Fitting a nanobody to an ArsC family protein

A lone cysteine sits in a loop of the target, an ArsC family protein from Gammaproteobacteria, within a site made mostly of polar and charged residues. The binder is a 124-residue nanobody. All structures and outcomes here are computed predictions, and none comes from an assay.

Target sequence: MTILYGIHNCDTVKKAKAWLDKSKVAYQFHDLRKDGINEALLAQFVAKAGWNALINKRSTTYRSLPEEIKNNLTDEVAKATVLEQPTLLKRPLLINESELHLGFKAPQYQAIFGQEGATNV

Starting binder: QVQLVESGGGLVQPGGSLRLSCVASGFTSSEIEKYDMGWFRQAPGKEREGLSLISGDDDGYTSYSDSVKGRFTISRDNAKNTVYLQMNSLKPEDTAVYYCVAIRIRGEGDINYWGQGTQVTVSS

Co-folded model of the target and the binder:
Amino acid sequence: MTILYGIHNCDTVKKAKAWLDKSKVAYQFHDLRKDGINEALLAQFVAKAGWNALINKRSTTYRSLPEEIKNNLTDEVAKATVLEQPTLLKRPLLINESELHLGFKAPQYQAIFGQEGATNV
Amino acid sequence: QVQLVESGGGLVQPGGSLRLSCVASGFTSSEIEKYDMGWFRQAPGKEREGLSLISGDDDGYTSYSDSVKGRFTISRDNAKNTVYLQMNSLKPEDTAVYYCVAIRIRGEGDINYWGQGTQVTVSS
């Protein structure tokens, strides 16, 4: 089972979708804004990657947090923030066969899906 | 060359209302839809804080910080390249400079364009 999580209007998510489509990889897309994100889904991401790996420190959401909060970002604040503004998370998030992968680069997806997923058809 | 100009600020009594407007220029009509639009504020001696965002596409997605949820409403009119913030039940702690922002979401590093701000003062 392959699920791609992201925000449909996010540039990097669009690139990941285009790669999967061209490579004929079967996947479901879950839009974190339109389809939502709840505590259970977020807990799965956190269990697989940890908060440090998940937080997009270059996002507008992160940069708009008070400096004191950023210097001591607790799990509770991070959770509340993601549930309101999922742009705090690195995007896209790919779950493939129970493994979580963050971000998108074509060589990365090539390695995940093997040579079949990398065909340019 | 993107410019954002806020208006509608001013002095208001506690419990009052204001409507802020932000007009964006330098976008083509199709480009404005690629941007989330939002409102931030900065009180004296404080960091800028995010208040509300509205999605650039047609999904109707909005978000609000807890401090303004239920009192503030964001909306946009892409045909006029304008975003609005309706501010009701204003409190003295809402006193700040309010900034409009256009955000290109990129997954790793966003691109932001900021307005110059409009002052809102809530005092008895």

Numbering is sequential along each chain rather than by an antibody scheme. Each round edits the working design, the best binder so far, which is initially the starting one.

Q: After Asp110 to Leu, is the binder predicted to attach better?

A: No, it is predicted to attach far less well. Asp110, in the binder's CDR3 loop, rests against target Ser59 and hydrogen bonds to both the backbone and side chain of target Thr60. The variant has no reliable pose, plausibly because a hydrocarbon side chain cannot make those bonds.

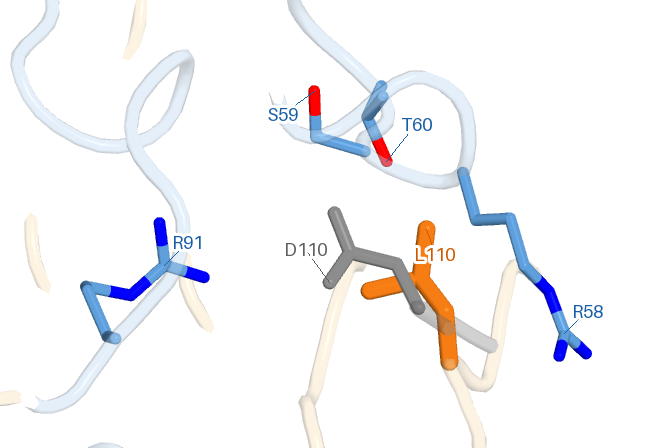
Asp110 to Leu overlaid on the earlier pose, with the old side chain gray, the new one orange, and target Arg58, Ser59, Thr60 and Arg91 blue. Only one of the repeated predictions is pictured each time, with dashes for its possible hydrogen bonds; some don't hold up in repeat predictions, and the text doesn't count them.

Q: Can Tyr61 to Ile with Arg106 to Pro be regarded as beneficial?

A: No, the pair is computed to be highly detrimental. Tyr61 in CDR2 lies against target Arg33 and hydrogen bonds to the backbone of target Glu84, while Arg106 in CDR3 contacts target Asp11. The variant cannot be placed with confidence. Proline may distort CDR3, but this round does not separate the edits.

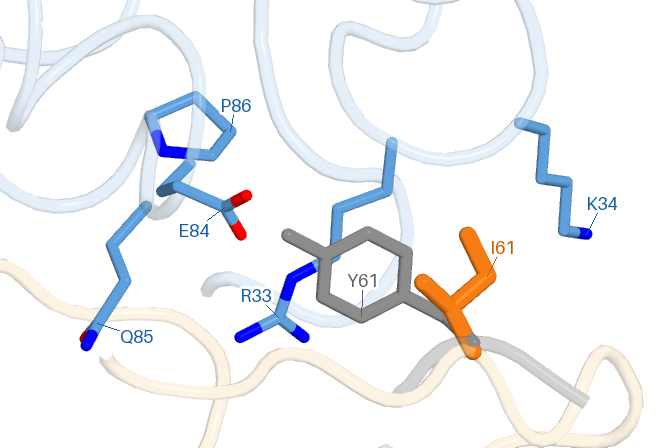
Tyr61 to Ile overlaid on the earlier pose, near target Arg33, Glu84 and Pro86.

Q: Is binding better after Asp36 to Asn, or not?

A: It is not; predicted binding is much worse. Asp36 in CDR1 forms a salt bridge with target Arg33, and the variant's pose is uncertain. Asparagine keeps nearly the same shape without the charge, which suggests that the charge is what matters.

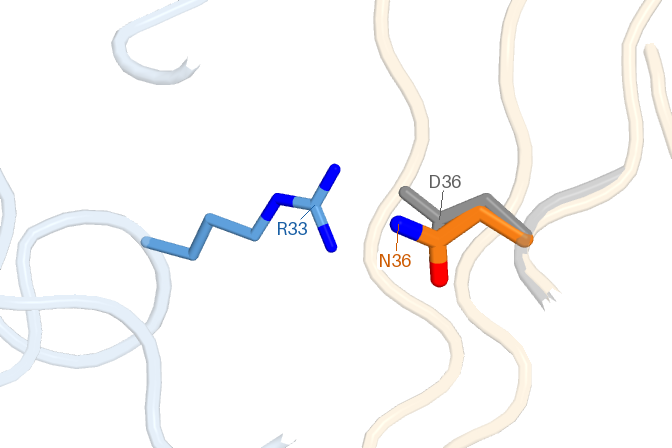
Asp36 to Asn overlaid on the earlier pose, beside target Arg33.

Q: True or false: Ile103 to Leu with Gly109 to Tyr makes a weaker binder.

A: True, it is modelled as far weaker. In CDR3, Ile103 leans on target Thr60 and Gly109 only grazes target Arg58. No dependable pose emerges. The loop may need glycine's flexibility or isoleucine's branching near the backbone, but neither is tested alone.

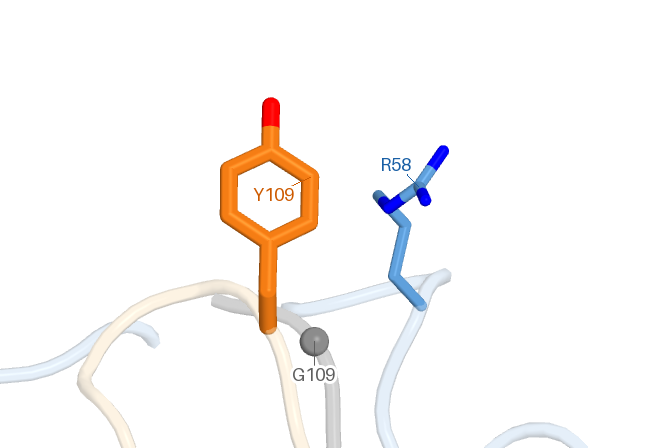
Gly109 to Tyr beside target Arg58.

Q: Does Gly109 to Glu with Asp110 to Thr push affinity up or down?

A: Predicted affinity goes sharply down. The edits replace the glycine near target Arg58 and the aspartate bonded to target Thr60, and the new contacts are uncertain. Losing the carboxylate is a likely cause, as in the first round, though the glutamate may contribute.

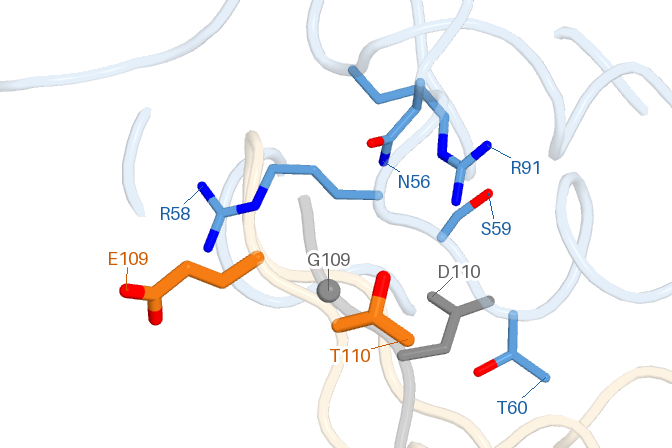
Gly109 to Glu and Asp110 to Thr near target Arg58, Thr60 and Arg91.

Q: Is Gly107 to His with Asp110 to Ser affinity-enhancing, affinity-reducing or neutral?

A: Strongly affinity-reducing, by prediction. The backbone of Gly107 in CDR3 hydrogen bonds to target Asn56, and Asp110 holds target Thr60. The variant finds no convincing placement. Histidine may crowd the loop, serine may be a poor substitute for a carboxylate, or both.

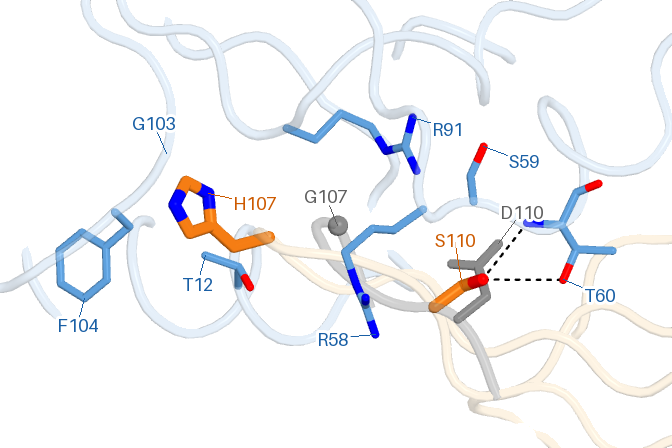
Gly107 to His and Asp110 to Ser near target Thr12, Thr60 and Arg91.

Q: Would you say the binder attaches better after Arg106 to His?

A: No, it is expected to attach less well. Binder Arg106 lies against target Asp11, and the histidine's contacts cannot be assigned reliably. A rigid ring may fit here less easily than a flexible side chain.

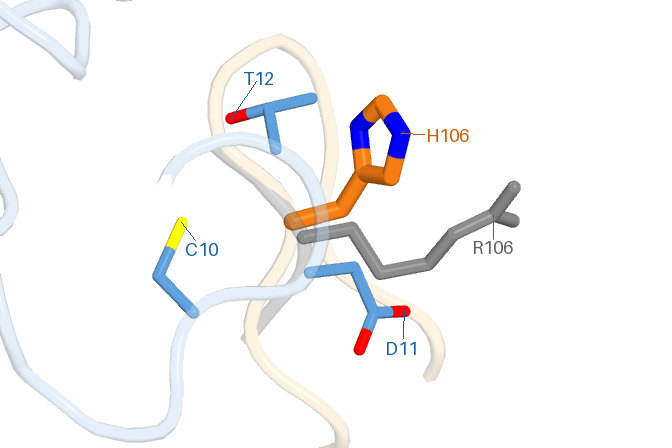
Arg106 to His beside target Cys10, Asp11 and Thr12.

Q: Does Asn112 to Leu benefit engagement of the target?

A: No, it is predicted to be detrimental. Asn112 in CDR3 hydrogen bonds to target Thr60, whereas leucine only brushes target Thr60 and Arg63. The side chains are similar in size, so the missing polar group probably explains the loss.

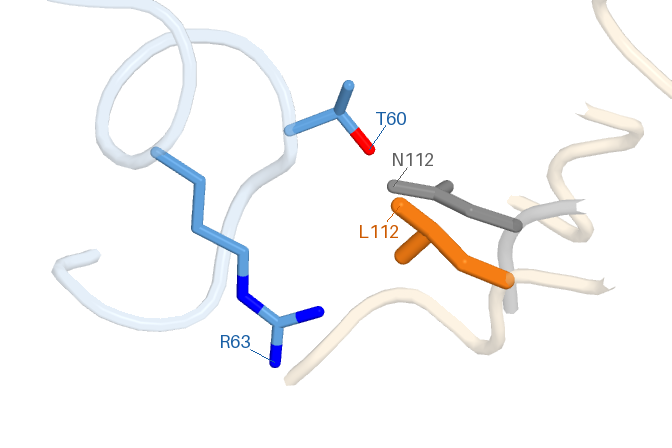
Asn112 to Leu beside target Thr60 and Arg63.

Q: Is binding better after binder Lys34 to Phe with Asn112 to Ser, or not?

A: No, modelled binding is worse. Lys34 in CDR1 hardly reaches target Asn9, and Asn112 bonds to target Thr60. Serine may be too short to keep that bond, but with paired edits and no trustworthy pose, the cause stays open.

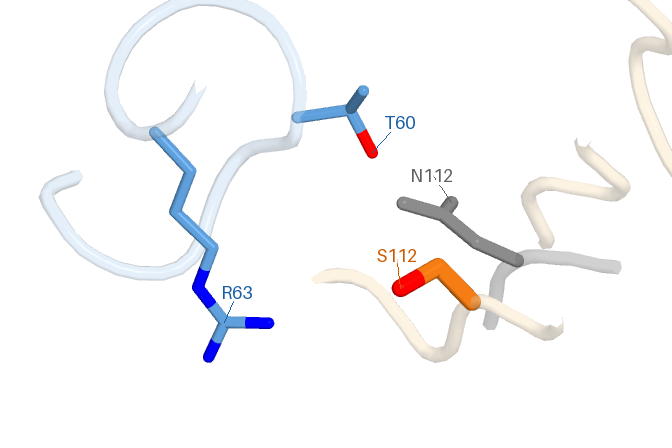
Asn112 to Ser beside target Thr60 and Arg63.

Q: True or false: Glu33 to Val with Gly107 to Leu weakens binding.

A: True, predicted binding becomes much weaker. Both original residues hydrogen bond through their backbones, Glu33 in CDR1 to target Asn9 and Gly107 to target Asn56. The variant's placement is unresolved. Bulk at binder position 107 may keep the backbone from approaching, although that edit again has a companion.

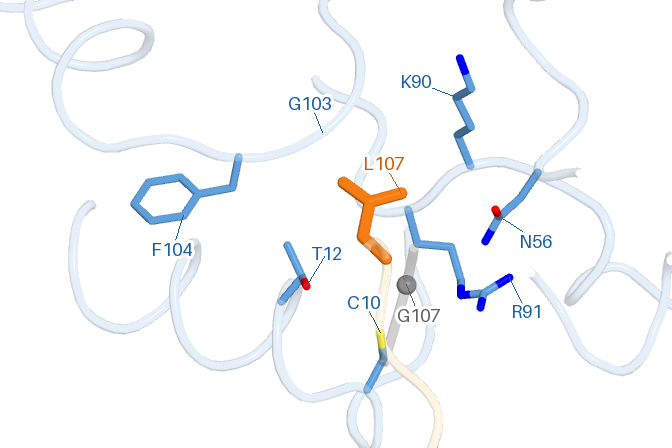
Gly107 to Leu near target Cys10, Asn56, Lys90 and Arg91.

Q: In your view, does Tyr61 to Ile with Ile105 to Leu move affinity up or down?

A: Up, as computed, and this variant becomes the working design. Binder Ile61 still meets target Arg33 but gives up tyrosine's bond to the backbone of target Glu84. Leu105 in CDR3 keeps the contact with target Cys10 and the backbone-to-backbone bond with target Asp11, and also reaches target Thr87. Leucine branches farther from the backbone and may fill this spot better, though the gain belongs to the pair.

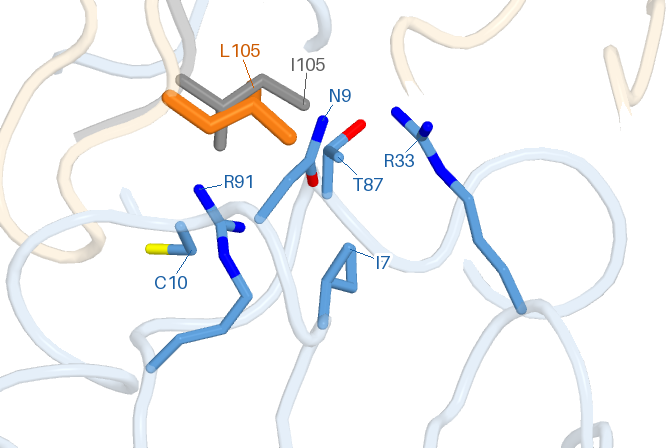
Ile105 to Leu near target Ile7, Cys10 and Thr87.

Q: Classify Asp36 to Tyr with Asp57 to Gln as affinity-enhancing, affinity-reducing or neutral.

A: It is predicted to be severely affinity-reducing. Binder Asp36 supplies the salt bridge to target Arg33, and Asp57 in CDR2 sits against target His8. The variant yields no clear pose. Removing negative charge near the arginine probably hurts, as with Asp36 to Asn, but each edit's share is unknown.

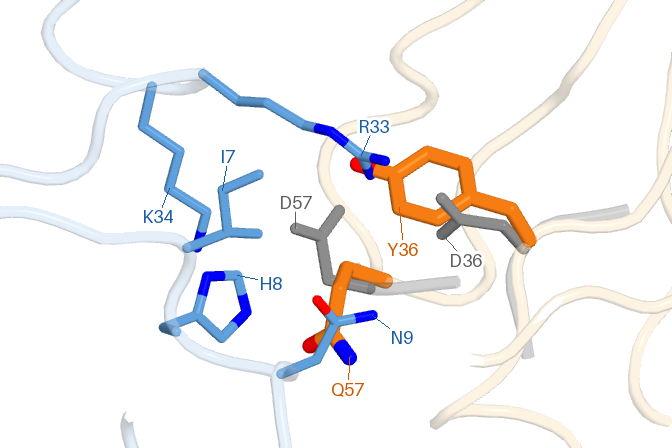
Asp36 to Tyr and Asp57 to Gln overlaid on the earlier pose, near target His8, Arg33 and Lys34.

Q: After Asp59 to Ser, does the binder attach better than before?

A: Yes, it is predicted to attach far better, and the edit joins the working design. Asp59 in CDR2 rests on target Lys34, whereas serine rests on target Arg33. Elsewhere, binder Asp57 gains a salt bridge with that arginine, and framework Ser63 settles against target Glu84 and Gln85. A small neutral residue in this run of aspartates may let the whole loop seat more closely.

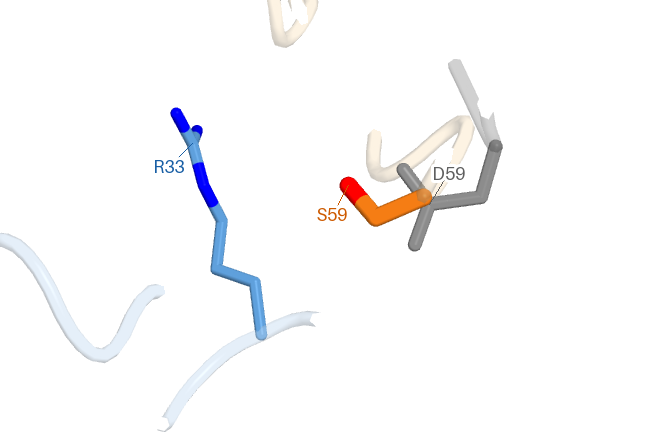
Asp59 to Ser beside target Arg33, with the old binder overlaid on the new pose.

Q: Can Ile61 to Tyr with Glu108 to Asp be counted as beneficial?

A: No, it is modelled as detrimental. Tyrosine keeps the contact with target Arg33, adds target Pro86 and bonds to the backbone of target Glu84. Glu108 in CDR3 lies against target Lys90, but the shorter aspartate only skims target Asn56, Arg58 and Arg91. The backbone of binder Lys34 gains a bond to target Asn9, and target Glu84 trades its contact with binder Ser63 for a salt bridge with binder Lys69. These mixed changes do not readily explain the decline.

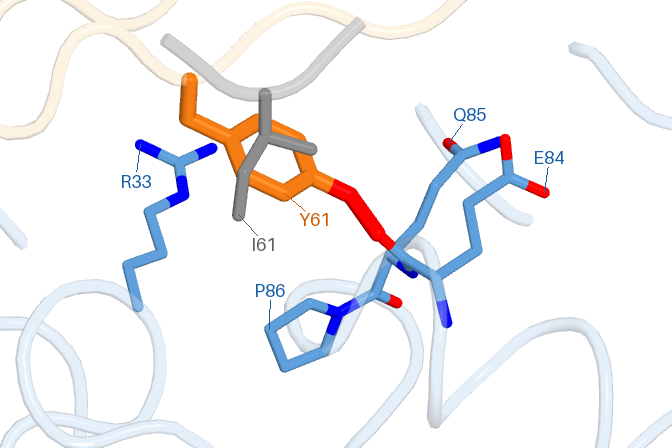
Ile61 to Tyr beside target Arg33, Glu84, Gln85 and Pro86.

Q: Is binding better after Ile103 to Val with Arg106 to Ser, or not?

A: Not better; predicted binding is about unchanged, so the working design stays. Valine keeps the contact with target Thr60. Binder Arg106 touches target Asp11 and bonds through its backbone to target Thr12, whereas serine bonds to Thr12 and, through its backbone, to target Arg91. Binder Gly107 loses its bonds to target Asn56 and Arg91, so gains and losses may cancel.

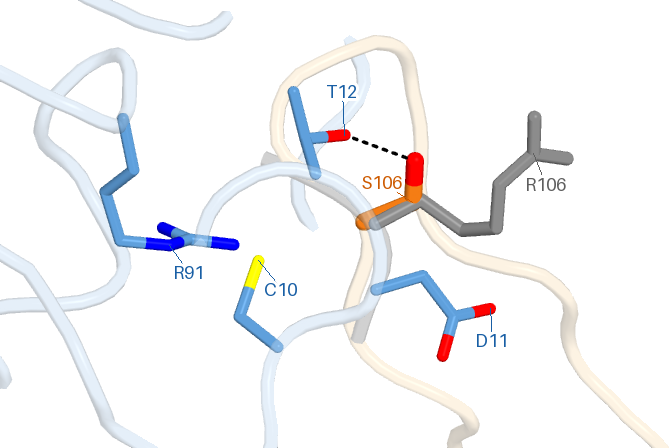
Arg106 to Ser near target Cys10, Asp11, Thr12 and Arg91.

Q: True or false: Ile61 to Tyr alone makes a weaker binder.

A: True, it is computed to be weaker. Both residues meet target Arg33, and tyrosine again adds target Pro86 and the bond to the backbone of target Glu84, while binder Ser63 loses touch with Glu84. The larger ring may disturb how its neighbors sit, at a cost that its own contacts do not repay.

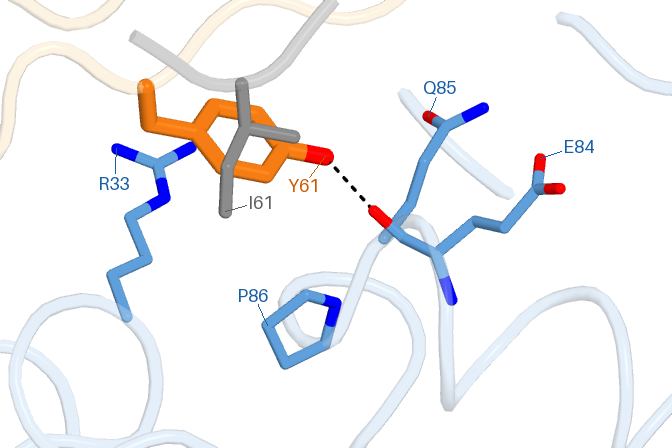
Ile61 to Tyr with target Arg33, Glu84, Gln85 and Pro86.

Q: Which way does Asp110 to Asn push affinity?

A: Predicted affinity goes down a long way. In the working design, Asp110 touches target Ser59, bonds to the backbone and side chain of target Thr60, and forms a salt bridge with target Arg91. Asparagine keeps only the side-chain bond to Thr60. Binder Glu108 gains a salt bridge with target Lys90, the backbone of binder Gly109 bonds to target Asn56, and binder Arg104 escapes the like charge of target Lys14, yet these apparently cannot replace the carboxylate.

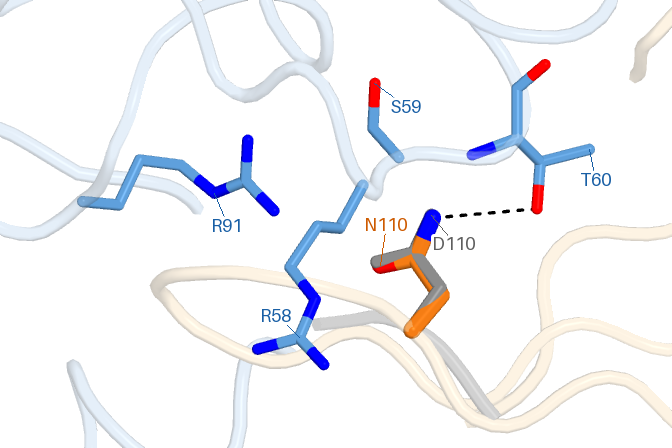
Asp110 to Asn beside target Arg58, Ser59, Thr60 and Arg91.

The best design overall carries Asp59 to Ser, Tyr61 to Ile and Ile105 to Leu. It is predicted to bind far better than the start, and its interface is modelled with confidence.

Final binder: QVQLVESGGGLVQPGGSLRLSCVASGFTSSEIEKYDMGWFRQAPGKEREGLSLISGDDSGITSYSDSVKGRFTISRDNAKNTVYLQMNSLKPEDTAVYYCVAIRLRGEGDINYWGQGTQVTVSS

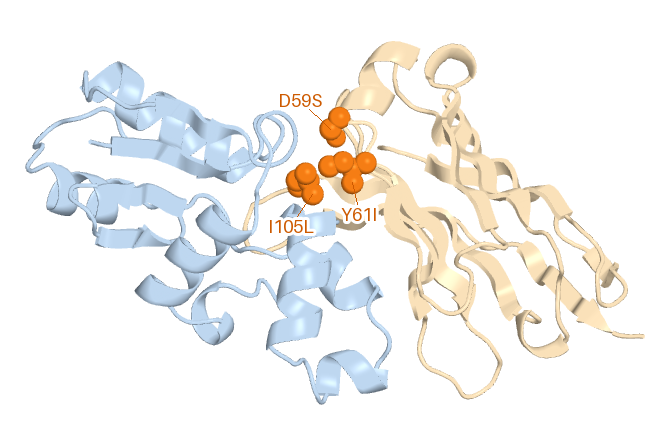
The whole final complex, with the target pale blue, the binder pale orange and the side chains that differ from the start as orange spheres.

For this target, the predictions favor a binder with aspartate at position 36, facing target Arg33, and at position 110, facing target Thr60 and Arg91. Even asparagine is a poor replacement at either. Around target Arg33, they prefer a small neutral serine at binder position 59, with Asp57 forming a salt bridge nearby, and isoleucine over tyrosine at 61.

In CDR3, they favor a hydrogen-bonding asparagine at 112. Leucine at 105, against target Cys10 and Thr87, and glycines at 107 and 109 are supported only by paired edits, while valine at 103 with serine at 106 is tolerated. The changes to avoid are neutralizing binder Asp36 or Asp110, putting histidine or probably proline at 106, placing leucine at 112 and, less certainly, replacing the CDR3 glycines with bulky residues.